Reading a Phosphatase Surface Through Trial Mutations in a Helical Minibinder

A binder for this site must satisfy two kinds of chemistry at once. The surface offers aromatic side chains, which favor close nonpolar contact, but acidic and basic groups are scattered among them, and an unpaired charge is costly to bury. Flexible loops supply much of the surface, and there the exposed backbone also offers hydrogen bonds. The target is a protein-tyrosine-phosphatase from Verrucomicrobiota, a member of a family that removes phosphate from tyrosine. Every structure and outcome described here was computed, not measured in the laboratory.

Target sequence: MHIVFVCWGNICRSPAAEATFRKLLISRGLDDRITCDSAGTIDQHTGNSPDPRMQKAAAARGIQTGGAARKANHDDFADADILLTMDNFNFTELNKLAPNDEGRKKIQRFCEYVSGTVSEVPDPYYGGASGFEKVLDLLDEGCGALLENLRKRLR

The starting binder was a 78-residue minibinder whose two helices both faced the target.

Starting binder sequence: QPSEAEREAMREEAMKELQEEFETLQKILQEVMAFLQKVSSGGGSSSSRSRRRHLQKKLAQVQENLQEVMLEMQLLQQ

Structure prediction before any mutation:
């Protein structure tokens, strides 16, 4: 089973979601059955490592972000079982990139796995330092619920 | 309670962090302005208008946060 986390630039939210979920998979012994990756809906930051501010906040929680930013491609739609978008803008943009209806059907919203009235993971790139902690709190909750849902689907 | 020397060291570290944040936000401001220019030259499609509106919101957000960081730096110097 393969999961792709998608935000706009692939330097803050989606690399953090990937790293959070990968750490959870390893700790639960599921990293051989479930894999994950991340991508963006634009190519502006292609090749860049995750944002240093996100790296610092994640590292303080024992989460190591890595990889290089990239735009989602047709292989992501073919290979993924689920593509999880961080906010409504990411959802709309990723739907435009889908090559067909089969790919489009795989697109979901990350906040379906977050309780309460939270509908989006906010974009911390343009804001102050506290935004990164808020993102990481939401990712921790959502990744836990996501994994629990996926475990029920594994045999 | 922290000593006066400890309070001064904490103030210096806070100032350094704010200066780094200020420089980062200035770089992001330039990136948003460049991206807006690029999107505007791409025409008047509904997709371009949506991206332009989204970027205009981000421009306002980074400008507001730059102002907040500047005020925090001024307060630390008092």
């Amino acid at each position: 089973m393969h999961i792709v986390f998608v935000c706009w630039g692939n330097i803050c939210r989606s690399p953090a979601a990937e790293a959070t979920f990968r750490k959870l998979l390893i700790s639960r012994g599921l990293d051989d059955r479930i894999t994950c990756d991340s991508a963006g809906t634009i190519d502006q930051h292609t090749g860049n490592s995750p944002d240093p501010r996100m790296q610092k906040a994640a590292a303080a929680r024992g989460i190591q972000t890595g990889g290089a930013a990239r735009k989602a491609n047709h292989d992501d739609f073919a290979d993924a079982d689920i593509l999880l978008t961080m906010d409504n803008f990411n959802f709309t943009e990723l739907n435009k990139l889908a090559p067909n209806d089969e790919g489009r059907k795989k697109i979901q919203r990350f906040c379906e796995y977050v309780s309460g009235t939270v509908s989006e993971v906010p974009d911390p790139y343009y804001g102050g330092a506290s935004g990164f902690e808020k993102v990481l709190d939401l990712l921790d909750e959502g990744c836990g619920a996501l994994l629990e849902n996926l475990r029920k689907r594994l045999r | 309670q922290p000593s006066e020397a400890e309070r001064e060291a904490m103030r210096e570290e806070a100032m350094k962090e704010l200066q780094e944040e200020f420089e980062t936000l200035q770089k992001i401001l330039q990136e948003v302005m460049a991206f807006l220019q690029k999107v505007s030259s791409g025409g008047g499609s509904s997709s371009s208008r949506s991206r332009r509106r989204h970027l205009q919101k981000k421009l306002a957000q980074v400008q507001e946060n730059l102002q907040e960081v500047m005020l925090e730096m001024q307060l630390l110097q008092q």

On the target, Trp8, Ile42, Gln44, Asp123, Tyr125, Tyr126, Gly127 and Gly128 lay in loops, while Arg53, Phe89, Glu93, Lys96 and Ala129 lay in helices. From the binder's helix 1, Thr24 rested on Arg53, Ile28 on both tyrosines, Val32 on Tyr126, and Phe35 on Trp8, Ile42 and Gln44; Glu31 hydrogen-bonded to Tyr125. From helix 2, His54 and Leu55 covered Trp8, His54 also reaching Phe89. Arg51 paired with Glu93 and Lys58 with Asp123, while Lys58, Gln61 and Asn65 all met Tyr126. A set of mutations was carried forward only if it outranked the best design so far.

Trial 1 combined Glu31Gln, His54Thr and Leu55Ala in the binder. Glu31 had hydrogen-bonded to the target's Tyr125, His54 had sat against Trp8 and Phe89, and Leu55 had covered Trp8. The variant ranked far lower than the best design so far, which was kept. The model found no placement it could trust, so no new contacts can be read. A likely reason is lost nonpolar and aromatic surface near Trp8, though the three mutations cannot be separated.

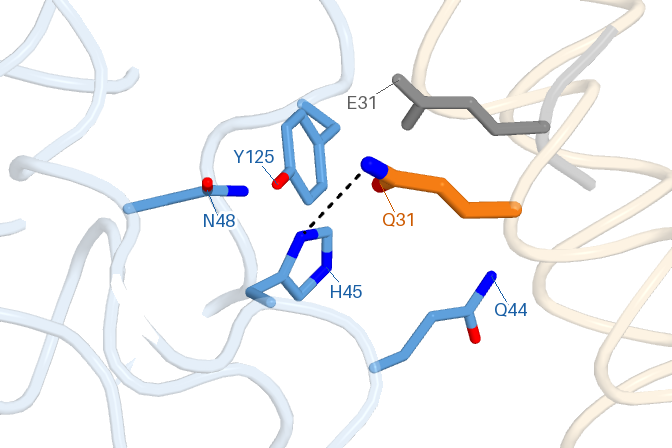
Glu31Gln in trial 1, with the old side chain in gray, the new one in orange, and target residues Gln44, His45, Asn48 and Tyr125 in blue. Here and below, any dashes link polar atoms that lie close in one sampled model; some don't hold up in repeat predictions, and the text doesn't count them.

Trial 2 returned to the starting binder and made Ile28Met, His54Asp and Val62Trp. Ile28 had lain against Tyr125 and Tyr126, His54 against Trp8 and Phe89, and Val62, on helix 2, had only grazed Tyr126. The calculation strongly disfavored the combination, and the best design so far stood. Again the predicted pose was too uncertain to interpret. Aspartate probably suited the aromatic pair poorly, being small and charged, but its share of the loss is unknown.

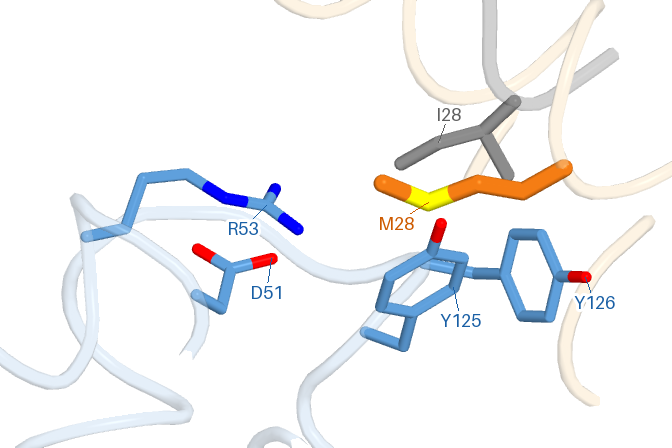
Ile28Met in trial 2, shown with target residues Asp51, Arg53, Tyr125 and Tyr126.

Trial 3 tested Glu21Asp, Thr24Asp and Arg51Tyr. Glu21, on helix 1, had made slight contact with the target's Gly128 and Ala129; Thr24 had rested on Arg53, and Arg51 had formed a salt bridge with Glu93. This variant was predicted to bind much worse, so it was dropped. No reliable interface emerged. Tyrosine cannot replace arginine's positive charge opposite Glu93, which may have contributed.

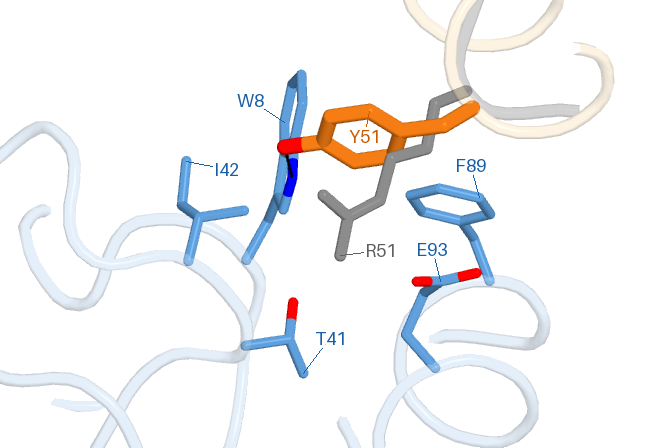
Arg51Tyr in trial 3, shown with target residues Trp8, Thr41, Ile42, Phe89 and Glu93.

Trial 4 paired Glu21Lys with Gln61Tyr. The first position had lightly touched Gly128 and Ala129; Gln61, on helix 2, had lain against Tyr126. Binding was predicted to weaken greatly, and the best design so far remained unchanged. The new side chains could not be placed with confidence. Tyrosine's extra bulk may have been hard to fit beside Tyr126, but the lysine was changed at the same time.

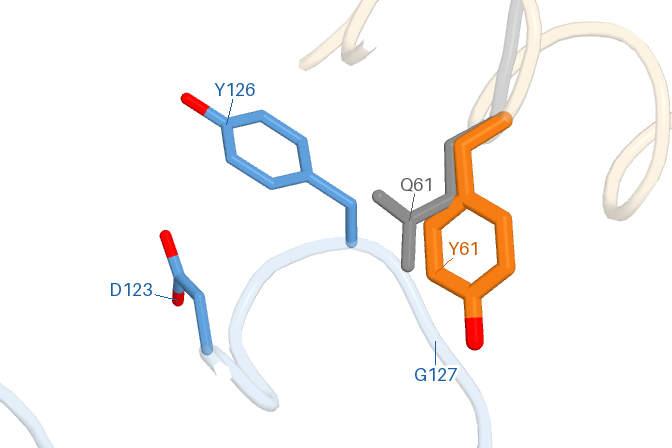
Gln61Tyr in trial 4, shown with target residues Asp123, Tyr126 and Gly127.

Trial 5 joined Leu25Val, on helix 1, to Gln61Leu. Leu25 had brushed Arg53 and Gly127, and Gln61 had lain against Tyr126. The pair ranked lower than the best design so far and was set aside. Val25 had no lasting contact with the target, and Leu61 kept only a slight touch on Tyr126, although Asn65 gained a hydrogen bond to the backbone of Gly127. The weaker contact at Tyr126 is a plausible cause, not an isolated one.

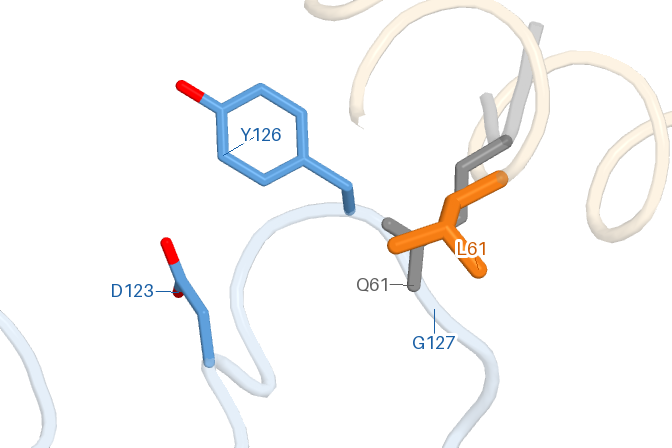
Gln61Leu in trial 5, shown with target residues Asp123, Tyr126 and Gly127.

Trial 6 introduced Glu21Gln and His54Lys. Glu21 had made its slight contact with Gly128 and Ala129, whereas His54 had sat against both Trp8 and Phe89. The calculation disfavored this pair by a wide margin, leaving the best design so far in place. It gave no dependable pose. Lysine lacks histidine's aromatic ring, a likely handicap between two aromatic target residues.

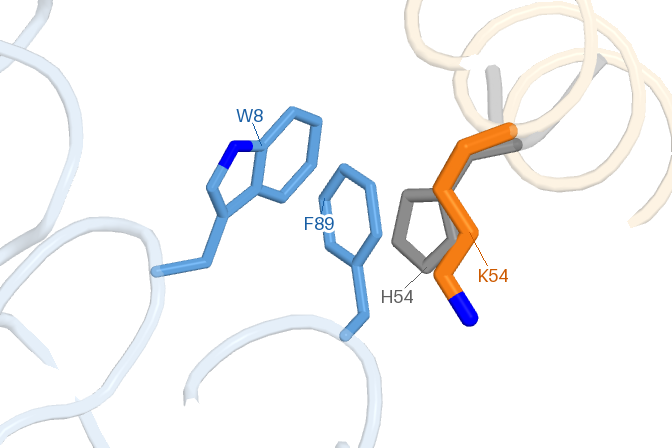
His54Lys in trial 6, shown with target residues Trp8 and Phe89.

Trial 7 put Glu21Asp together with Asn65His. Glu21 had grazed Gly128 and Ala129; the side chain of Asn65 had hydrogen-bonded to the backbone of Tyr126 while resting on Gly127. The variant was predicted to bind worse, and it was not carried forward. Asp21 lost its steady contact, yet His65 kept both of asparagine's interactions. The contacts at position 65 therefore do not explain the drop.

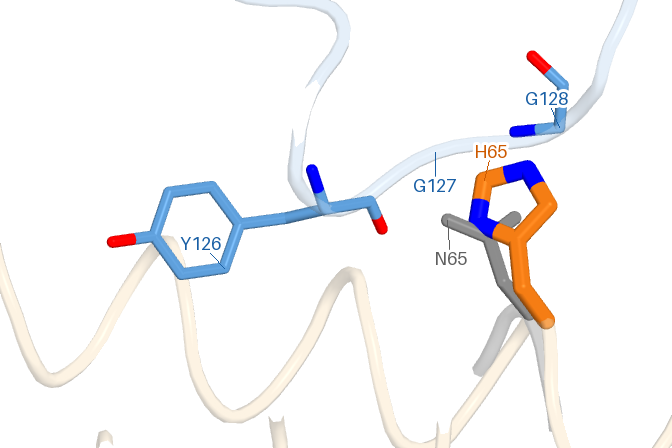
Asn65His in trial 7, shown with target residues Tyr126, Gly127 and Gly128.

Trial 8 changed three helix 1 residues: Glu21Ser, Leu25Ile and Ile28Thr. Glu21 had lightly met Gly128 and Ala129, Leu25 had brushed Arg53 and Gly127, and Ile28 had covered part of Tyr125 and Tyr126. A large weakening of binding was predicted, so the best design so far held. The variant's own pose was not trustworthy. Threonine is more polar than isoleucine, which may have made it a poorer partner for the two tyrosines.

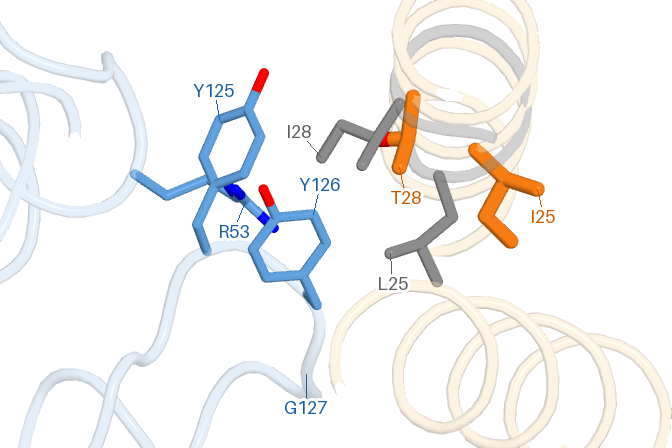
Leu25Ile and Ile28Thr in trial 8, laid onto the earlier design's pose with target residues Arg53, Tyr125, Tyr126 and Gly127.

Trial 9 brought in Glu21Asp, Ile28Lys and Leu55Met. The old residues had, in turn, grazed Gly128 and Ala129, lain against Tyr125 and Tyr126, and covered Trp8. This set ranked far lower and was discarded. Its contacts could not be assigned with confidence. Placing lysine's positive charge near Arg53 was probably unfavorable, though the other two mutations may have mattered as well.

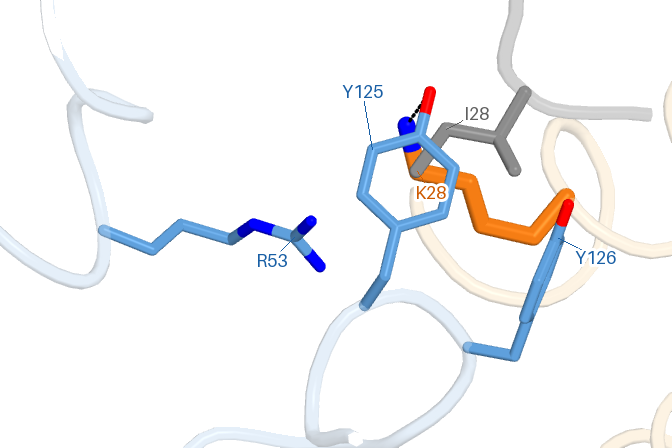
Ile28Lys in trial 9, shown with target residues Arg53, Tyr125 and Tyr126.

Trial 10 altered helix 2 through Lys58Gln, Val62Ile and Asn65Gly. Lys58 had bridged to Asp123 and lain along Tyr126, Val62 had made a slight contact with Tyr126, and Asn65 had bonded to that tyrosine's backbone while resting on Gly127. The calculation disfavored the trio heavily; the best design so far stayed. No firm pose resulted. Glutamine carries no charge to pair with Asp123, and glycine has no side chain to replace asparagine's, so either loss could have contributed.

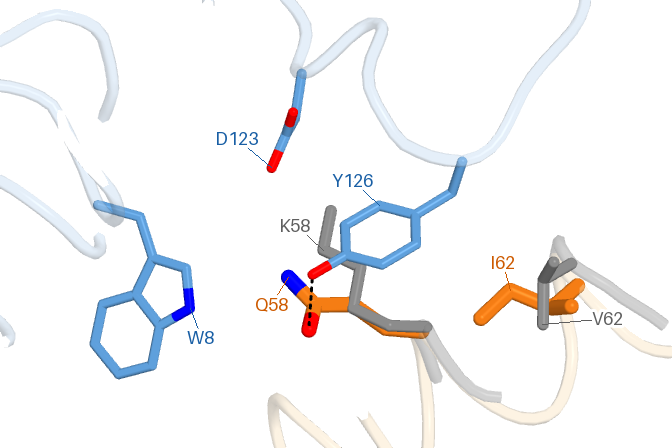
Lys58Gln and Val62Ile in trial 10, shown with target residues Trp8, Asp123 and Tyr126.

Trial 11 assembled Glu21Gln, Phe35Leu and Arg51Gln. Glu21 had touched Gly128 and Ala129 slightly, Phe35 had reached Trp8, Ile42 and Gln44, and Arg51 had paired with Glu93. The variant ranked about level with the best design so far, so it did not replace it. Gln21 had no lasting contact, Leu35 met only Gln44, and Gln51 grazed Phe89 and Glu93, while Lys58 newly lay against Trp8. That gain may have offset some of the losses.

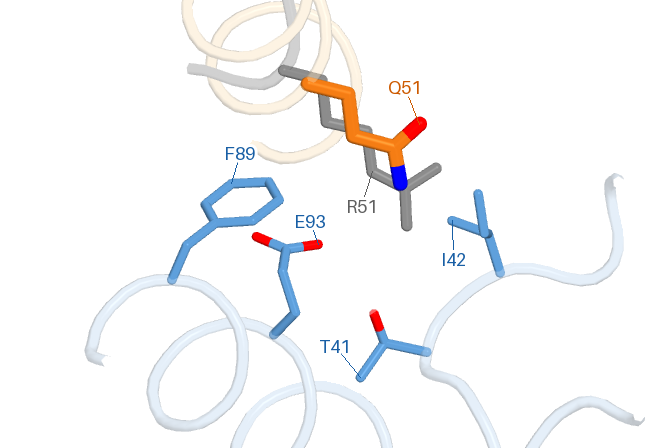
Arg51Gln in trial 11, shown with target residues Thr41, Ile42, Phe89 and Glu93.

Trial 12 made Ser47Asp and Leu55Ile, both on helix 2. Ser47 had brushed Lys96, and Leu55 had covered Trp8. Predicted binding was essentially unchanged, and the earlier design was retained. Asp47 formed a salt bridge with Lys96, Ile55 still covered Trp8, and Lys58 also came to rest on Trp8. Opposite charges explain the new bridge, but the added contacts brought no clear advantage.

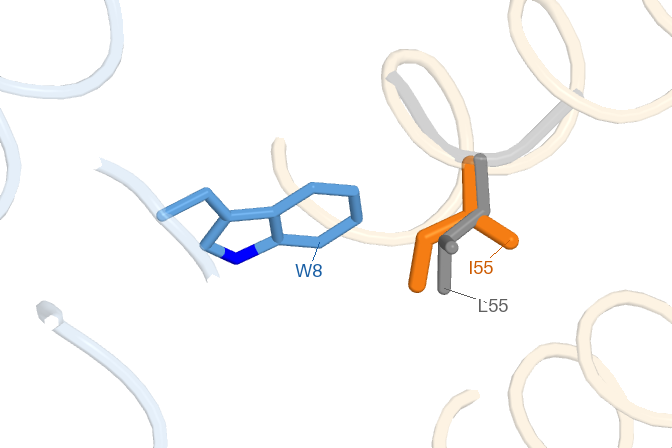
Leu55Ile in trial 12, shown with target residue Trp8.

Trial 13 tried Glu31Tyr alongside Asn65Lys. Glu31 had hydrogen-bonded to Tyr125; Asn65 had bonded to the backbone of Tyr126 and rested on Gly127. The variant was predicted to bind far worse, and the best design so far was kept. The model could not settle its interface. Tyrosine and lysine are both larger than the residues they replaced, so crowding is one possible cause.

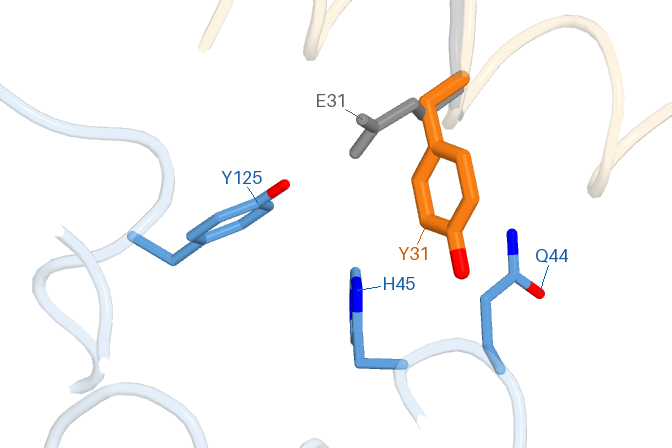
Glu31Tyr in trial 13, laid onto the earlier design's pose with target residues Gln44, His45 and Tyr125.

Trial 14 tested Gln1Gly, Gly42Ala and Arg51Leu. Gln1, in the leading loop, and Gly42, near the end of helix 1, had no steady target contact, whereas Arg51 had paired with Glu93. This set ranked higher, and all three mutations were carried forward in a new best design so far. Leu51 lay against Trp8, as Lys58 now did too, while Phe35 lost its contact there. Leucine's nonpolar surface probably suited the tryptophan, but the trial does not isolate its effect.

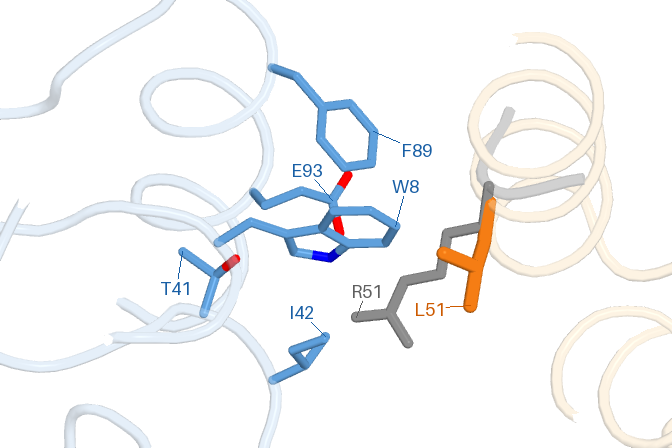
Arg51Leu in trial 14, shown with target residues Trp8, Thr41, Ile42, Phe89 and Glu93.

Trial 15 built on that design with Val32Ser and Leu55Ile. Val32 had lain against Tyr126, and Leu55 against Trp8. The calculation favored the pair, so both joined the earlier three in the best design so far. Ser32 made only slight contact with Tyr126, Ile55 held its place on Trp8, and Phe35 regained Trp8. The recovered aromatic contact may have helped, though which mutation brought it back is unclear.

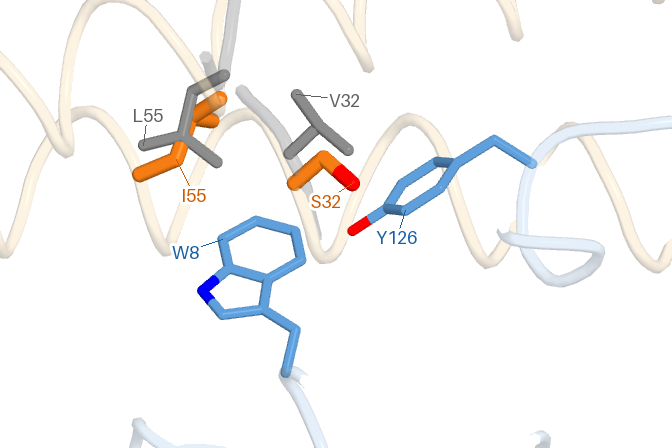
Val32Ser and Leu55Ile in trial 15, shown with target residues Trp8 and Tyr126.

Trial 16 applied Phe35His, Lys38Tyr and Leu51Val to the updated design. Phe35 had covered Trp8, Ile42 and Gln44, Lys38 had grazed Gln44, and Leu51 had lain against Trp8. Binding was predicted to weaken, and the three were dropped. His35 kept Trp8 and Gln44 but not Ile42, Tyr38 held no steady contact, and Val51 only brushed Phe89 and Glu93; Lys58 also left Trp8. Valine is smaller than leucine, which may explain part of the lost contact.

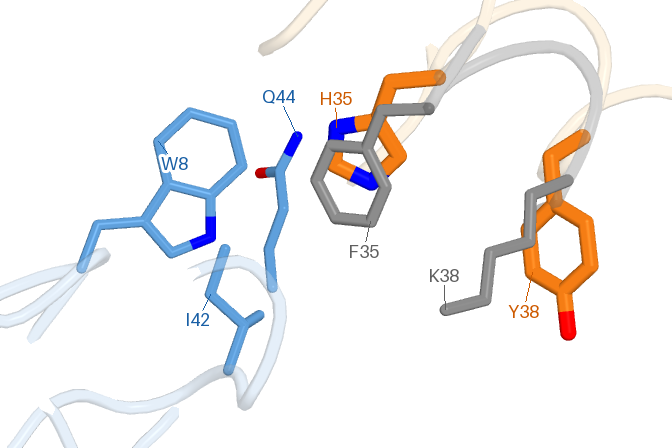
Phe35His and Lys38Tyr in trial 16, shown with target residues Trp8, Ile42 and Gln44.

Trial 17 set Met10Gln beside Ser47Asp. Met10, on helix 1, had no steady target contact, and Ser47 had only skimmed Lys96. The result ranked about the same, so the best design so far was not replaced. Gln10 remained without a steady contact, while Asp47 again paired with Lys96. The bridge may have gained little because pairing exposed charges also means giving up water.

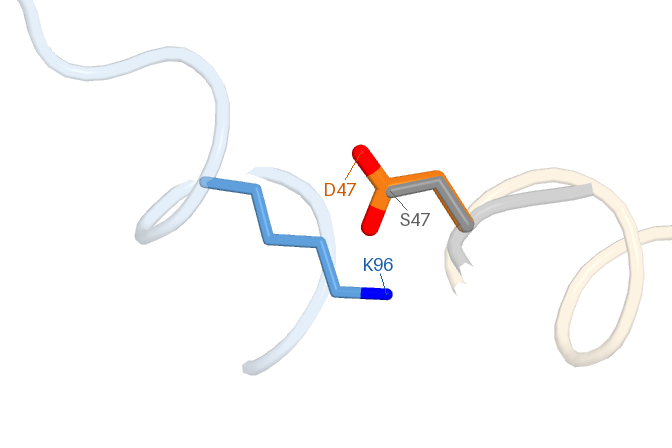
Ser47Asp in trial 17, shown with target residue Lys96.

Trial 18 combined Ile28Met, Glu31Tyr and Lys58Ile. Ile28 had lain against Tyr125 and Tyr126, Glu31 had hydrogen-bonded to Tyr125, and Lys58 had bridged to Asp123 while covering Trp8 and Tyr126. The variant ranked far lower and was rejected. It had no pose firm enough to describe. Isoleucine cannot supply the positive charge that lysine offered Asp123, a likely but not isolated cause.

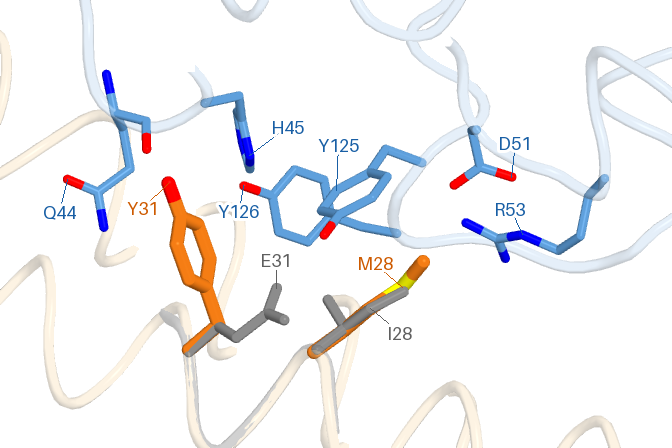
Ile28Met and Glu31Tyr in trial 18, laid onto the earlier design's pose with target residues Gln44, His45, Asp51, Arg53, Tyr125 and Tyr126.

The overall best was the design from trial 15, carrying Gln1Gly, Val32Ser, Gly42Ala, Arg51Leu and Leu55Ile. It ranked far higher than the starting binder, and its interface was predicted with confidence.

Final binder sequence: GPSEAEREAMREEAMKELQEEFETLQKILQESMAFLQKVSSAGGSSSSRSLRRHIQKKLAQVQENLQEVMLEMQLLQQ

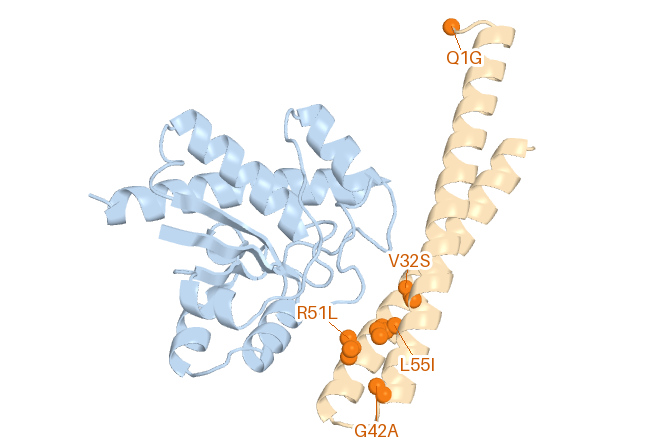
The whole final complex, with the target in pale blue, the binder in pale orange, and the side chains that differ from the start as orange spheres.

What this target wants, as far as the predictions go, is a nonpolar and aromatic cluster around Trp8, framed by a few well-placed polar groups. Binder positions 35, 51, 54 and 55 carry the cluster. The predictions favor phenylalanine at 35, although leucine there was tolerated in one combination. At 51 they favor leucine: the set containing glutamine broke even, the one with valine ranked lower and the one with tyrosine far lower. Histidine suits 54, since threonine, aspartate and lysine all appeared in heavily disfavored sets. Leucine and isoleucine both covered Trp8 from position 55, while the sets with alanine or methionine fared badly.

Around the two tyrosines, the predictions favor isoleucine at 28, glutamate at 31 for its hydrogen bond to Tyr125, and glutamine at 61. Lysine at 58 can pair with Asp123 while also covering Tyr126 and Trp8. Asparagine at 65 reaches the backbone of Tyr126, and even histidine, which kept that bond, came in a lower-ranked pair. Position 32 can be small and polar, as serine was part of a favored pair. An acid at 47 can pair with Lys96, but neither trial of it showed a gain.

The things to avoid are removing lysine's charge opposite Asp123, putting charge or small polar groups where His54 meets Trp8 and Phe89, and assuming that every added salt bridge helps. Most of these mutations were tried in company, so the lessons for single positions remain inferences, best tested one mutation at a time.